Scientist: We start with a 90-residue helical minibinder against a YbjN domain-containing protein from Canibacter zhoujuaniae.

Target: MRESSPANPDAPEPLQQQVTVVTLGRLIKLFDSYEWHYELDEEGYIKGLWNNYLHYFHLDEGTSNILQITAFARESVDPARRDELEAFIDDWHRERHWPKLIYEDTEDGDLLLRALFAHDFHAGATDAQLDLLVNCALTTIAYALDAAAEQFSTPDTVLPERDY

Starting binder: GLEEVLEFVRSLSEEDKREFIRLLIRLFEAQIKGDEEALEEVEREIEDFLARNADDEELRERIVRIITEARLGRGDNSEFSAMLSALNRR

How does it sit?

Colleague: It has no reliably predicted position on the target. All structures and outcomes here come from computation, not experiment.

Scientist: In the first round, how is binding affected by changing the binder's isoleucine 32 to arginine?

Colleague: Negatively, the prediction says, so the start remains the baseline. This puts a charge on helix 2, but neither version docks convincingly, so contacts can't explain it.

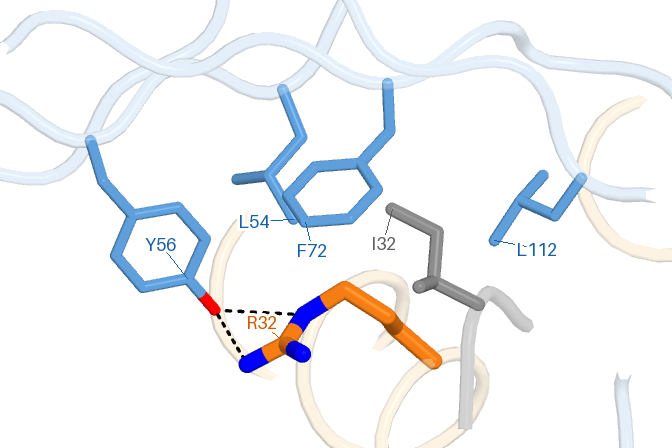
Isoleucine 32 to arginine near Leu54, Tyr56, Phe72 and Leu112, with old side chains gray, new ones orange and target residues blue. The close-ups each come from a single predicted structure, whose polar contacts are dashed; only those that persist from model to model count as bonds in the text.

Scientist: Do isoleucine 25 to tryptophan and arginine 74 to threonine together strengthen binding?

Colleague: No, predicted binding weakens, and both are dropped. With the placement still uncertain, neither the bulkier helix 2 residue nor the uncharged loop residue can be blamed.

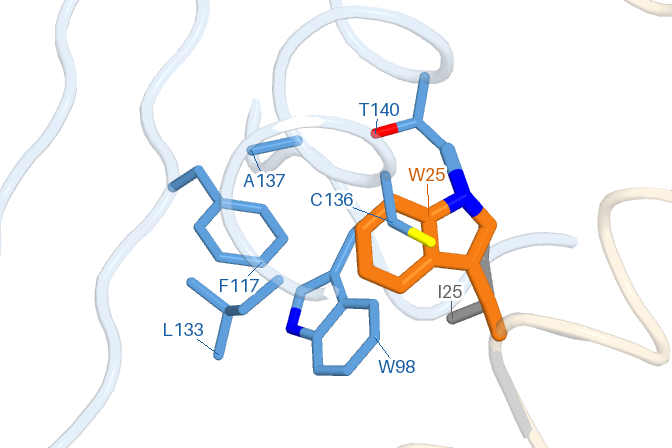
Isoleucine 25 to tryptophan near Trp98, Phe117 and Leu133, with the old binder laid onto the new pose.

Scientist: Would you expect asparagine 88 to leucine to destabilise the complex?

Colleague: No, stability likely stays about the same. This loop residue now rests against target His37 and hydrogen-bonds to it through the binder's backbone, but the baseline stands.

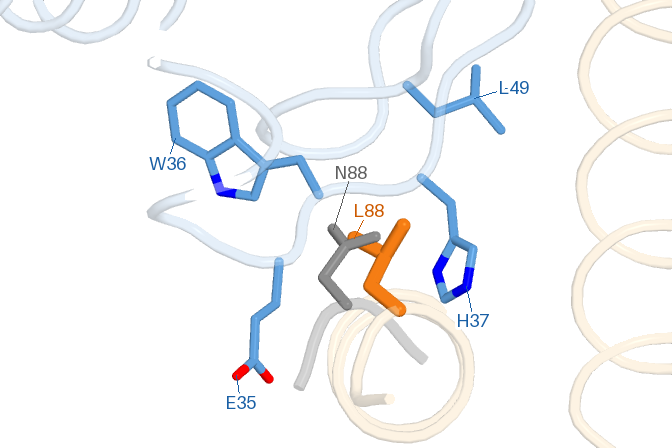
Asparagine 88 to leucine near Trp36, His37 and Leu49.

Scientist: Is the variant with asparagine 88 to isoleucine and arginine 89 to methionine a poorer binder?

Colleague: No, it's predicted to be roughly equivalent. A more hydrophobic tail leaves the docking unresolved, and neither edit is kept.

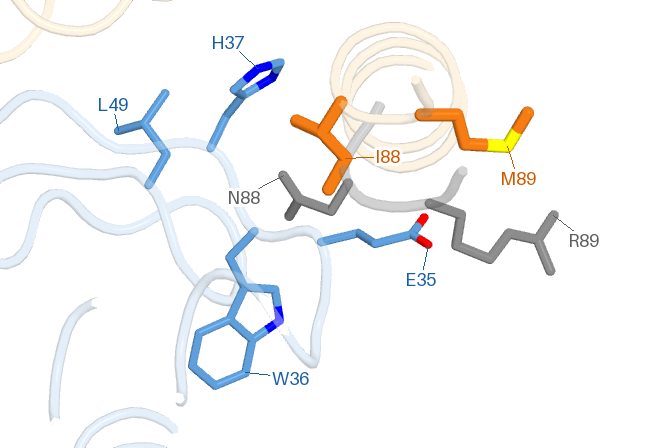
Asparagine 88 to isoleucine and arginine 89 to methionine near Glu35, Trp36 and His37.

Scientist: How is binding affected by alanine 70 to leucine with arginine 90 to lysine?

Colleague: Negatively, as modelled, so both go. One enlarges a helix 4 residue and the other keeps the terminal positive charge, but no trustworthy contacts explain the loss.

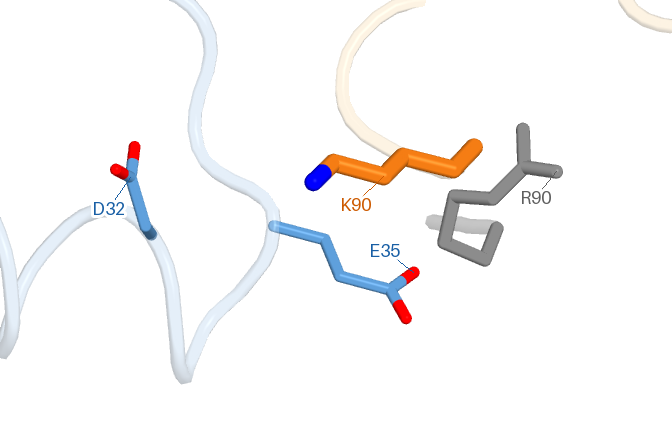
Arginine 90 to lysine near Asp32 and Glu35.

Scientist: Do arginine 22 to alanine and arginine 65 to leucine bring stronger binding?

Colleague: No, predicted binding about matches the baseline, which stays. Ala22 only grazes target Glu39, and Leu65 on helix 4 finds no consistent partner.

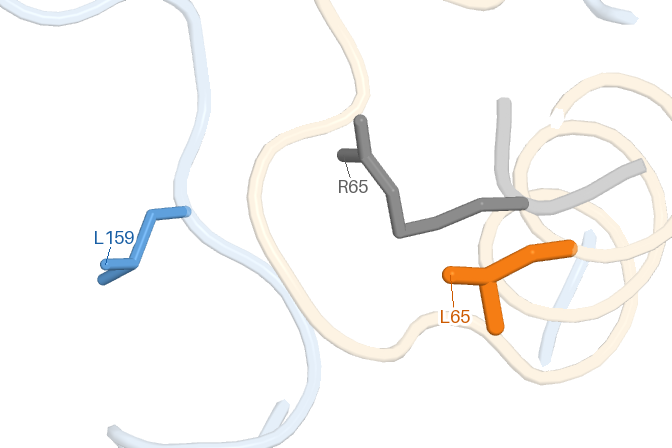
Arginine 65 to leucine near Leu159.

Scientist: Would glutamate 14 to asparagine with glutamate 69 to arginine destabilise the complex?

Colleague: No, it's likely stabilised, and this becomes the baseline. The binder now settles, with Asn14 on helix 2 brushing target His37 and Arg69 on helix 4 against target Leu159. Shedding negative charge may suit this acidic target, though the credit can't be divided.

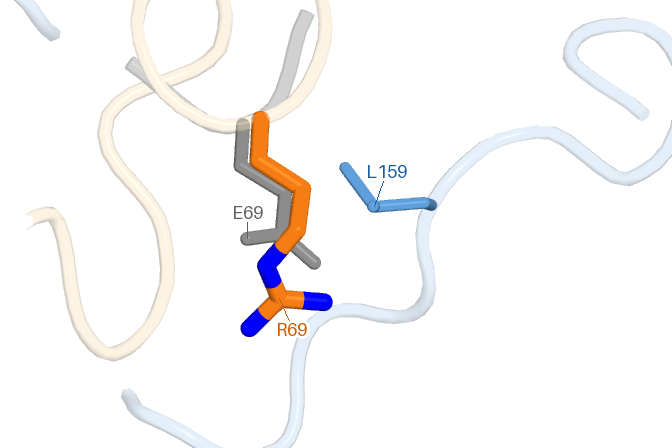
Glutamate 69 to arginine near Leu159.

Scientist: Is the variant with arginine 18 to tyrosine and isoleucine 21 to methionine a poorer binder?

Colleague: Yes, far poorer in the prediction, and it's discarded. Ile21 lay against target His37, with Arg18 just reaching it, and now the docking is uncertain again. Either edit could have disturbed that fit.

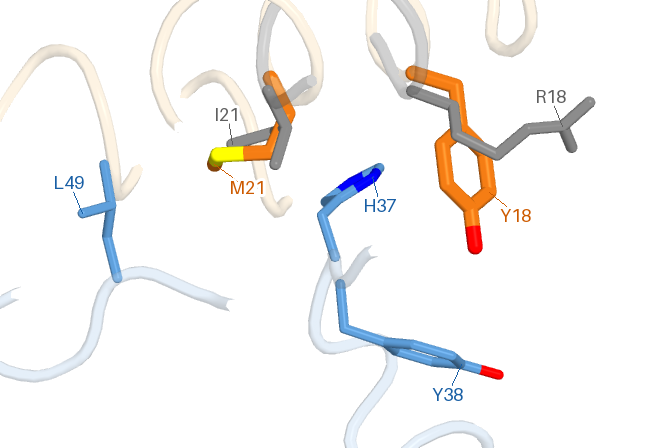
Arginine 18 to tyrosine and isoleucine 21 to methionine near His37, Tyr38 and Leu49.

Scientist: How is binding affected by asparagine 88 to glutamine?

Colleague: Positively, by prediction, so it's kept. Asn88 hydrogen-bonded to the backbone of target His37, whereas Gln88 bonds to that of target Leu49. The longer amide may reach backbone partners more comfortably, although binder Arg74 loses touch with target Ser153.

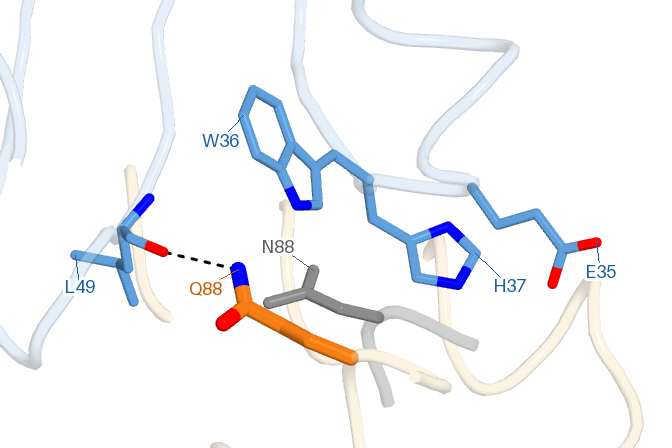
Asparagine 88 to glutamine near Trp36, His37 and Leu49.

Scientist: Does glycine 34 to arginine strengthen binding?

Colleague: Yes, predicted binding is much stronger, and the edit carries forward. This loop position had no lasting contact. Arg34 forms salt bridges with target Asp108 and Asp110, hydrogen-bonds to Ser76 and lies against Thr106. A long, positive side chain seems well matched to this previously unused acidic patch.

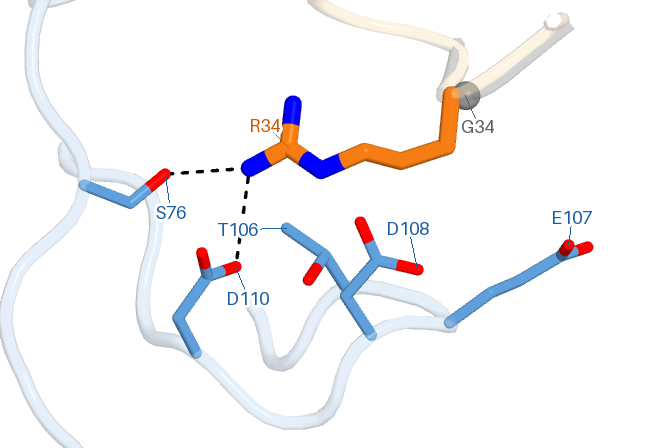
Glycine 34 to arginine near Ser76, Thr106, Asp108 and Asp110.

Scientist: Would arginine 65 to leucine with arginine 74 to lysine destabilise the complex?

Colleague: No, it's likely stabilised, and both join the baseline. Arg65 sat close to target Arg162, presumably a repulsion, while Leu65 meets target Leu159 and Pro160. Lys74 gives up the arginine's contact with Leu159 but gains a salt bridge to target Glu75, a hydrogen bond to Thr154 and contact with Asp156 and Val158. Either edit could account for the gain.

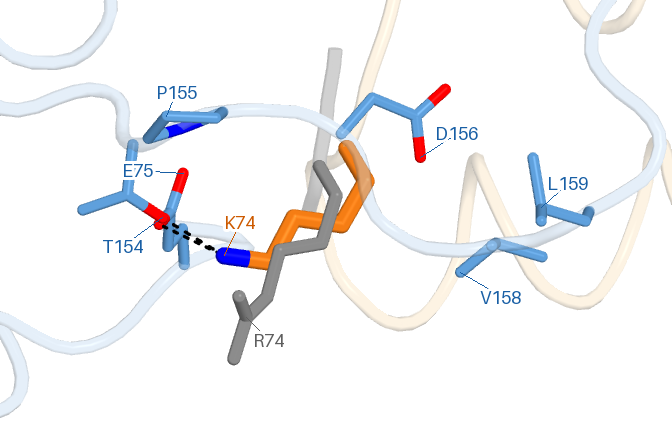
Arginine 74 to lysine near Glu75, Thr154, Asp156 and Val158.

Scientist: Is the phenylalanine 28 to threonine variant a poorer binder?

Colleague: Yes, it's predicted to be, so Phe28 stays. From helix 2, the ring covers target Leu49, Leu54 and Arg74. Threonine reaches only the leucines, probably burying less surface, and binder Arg69 loses its salt bridge to target Asp156.

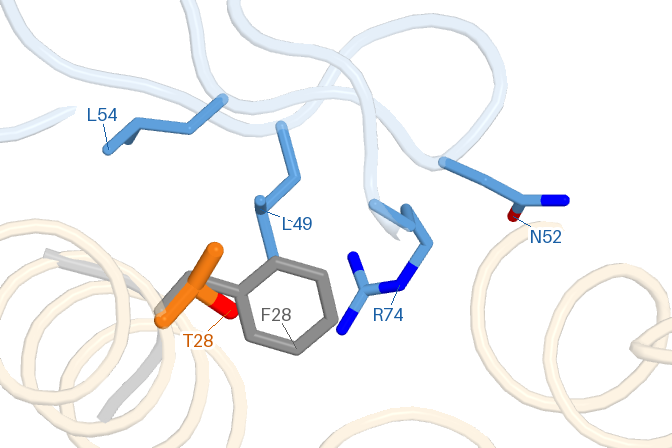
Phenylalanine 28 to threonine near Leu49, Leu54 and Arg74.

Scientist: How is binding affected by arginine 18 to glycine?

Colleague: Positively, in the model, and it's adopted. In this baseline Arg18 leans on target His37. Glycine hardly reaches it, but binder Asn14 gains a hydrogen bond there. Removing bulk may let that bond form, even though glycine usually costs helix stability.

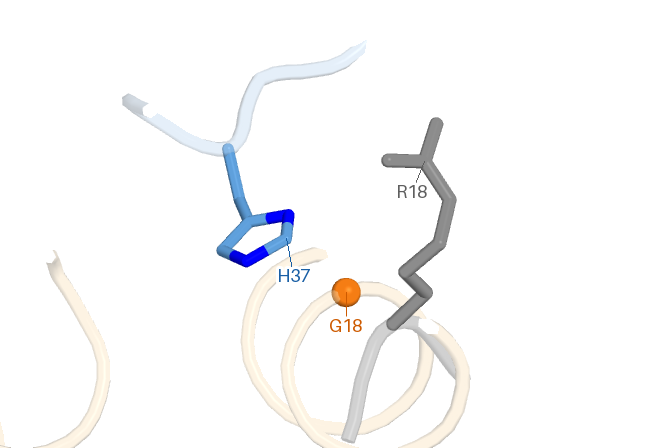
Arginine 18 to glycine near His37.

Scientist: Do isoleucine 25 to threonine and isoleucine 32 to arginine strengthen binding?

Colleague: No, predicted binding weakens, so neither is kept. Ile25 touches target Tyr38, Lys47, Gly48 and Leu49, and threonine loses Tyr38 and Leu49. Arg32 retains target Phe72 and Leu112 but trades Leu54 for a hydrogen bond to Tyr56. Both add polarity to a largely hydrophobic patch.

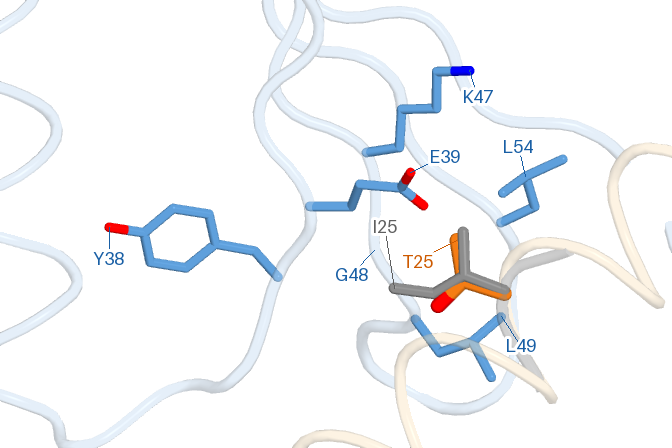
Isoleucine 25 to threonine near Tyr38, Lys47, Gly48 and Leu49.

Scientist: Would alanine 70 to phenylalanine destabilise the complex?

Colleague: Yes, it likely would, so alanine remains. The backbone hydrogen bond to target Arg74 survives, and the ring adds contact with that residue and target Asn52. But binder Phe28 loses target Arg74, and binder Arg69 loses target Asp156 and Val158. The bulk seems to displace its neighbours.

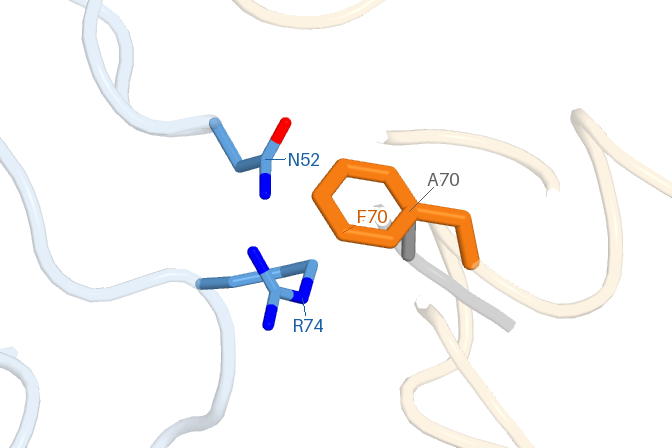
Alanine 70 to phenylalanine near Asn52 and Arg74.

Scientist: Is the variant with isoleucine 25 to threonine alone a poorer binder?

Colleague: Yes, far poorer by prediction, and it's rejected. Target Tyr38 and Leu49 again lose their partner, while binder Asn14, Phe28 and Arg34 each lose a contact. A new salt bridge from binder Arg26 to target Glu39 evidently can't compensate. The earlier pair fared less badly, so Arg32 may have softened the loss.

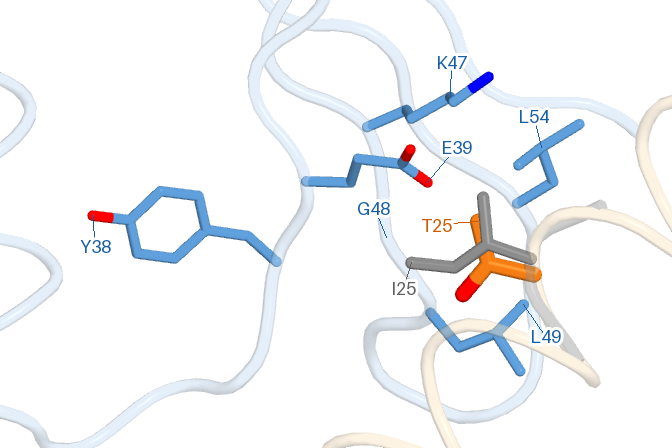
Isoleucine 25 to threonine near Tyr38, Glu39 and Leu49.

Scientist: How is binding affected by glutamate 4 to arginine with leucine 72 to lysine?

Colleague: Negatively, the model suggests, so the baseline holds. Position 4 on helix 1 has no regular partner either way, and position 72 on helix 4 only skims the target. Yet binder Arg69 and Lys74 lose target Val158, and Ala70 loses its backbone bond. Helix 4 may shift, though neither edit is isolated.

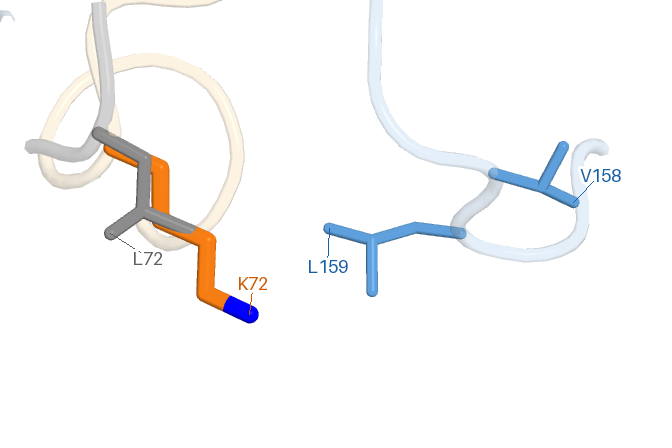
Leucine 72 to lysine near Val158 and Leu159.

Scientist: Which design is best overall?

Colleague: The one carrying Asn14, Gly18, Arg34, Leu65, Arg69, Lys74 and Gln88. Its interface is confidently modelled, and its predicted binding is far better than the start's.

Final binder: GLEEVLEFVRSLSNEDKGEFIRLLIRLFEAQIKRDEEALEEVEREIEDFLARNADDEELRERIVLIITRARLGKGDNSEFSAMLSALQRR

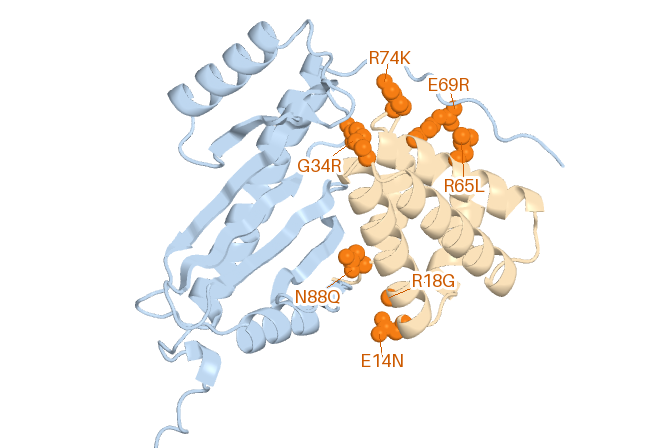
The final complex, with the target pale blue, the binder pale orange and side chains that differ from the start as orange spheres.

Scientist: So what does this target want?

Colleague: The predictions favor a hydrophobic face on binder helix 2, with Ile25, Phe28 and Ile32 covering the target's strands around Leu49, Leu54 and Phe72, and Ile21 against its His37. Alongside, binder Glu29 pairs with target Lys47.

Around that core, they favor positive side chains facing the target's acids: Arg34 with Asp108 and Asp110, Arg69 with Asp156, Lys74 with Glu75, and Arg89 with Glu35. Amides at binder positions 14 and 88 supply hydrogen bonds, both to target His37 in the final model, and small residues suit 18 and 70.

They disfavor small polar replacements at 25 or 28, a bulky ring at 70 and, less certainly, a positive charge at 65 beside target Arg162.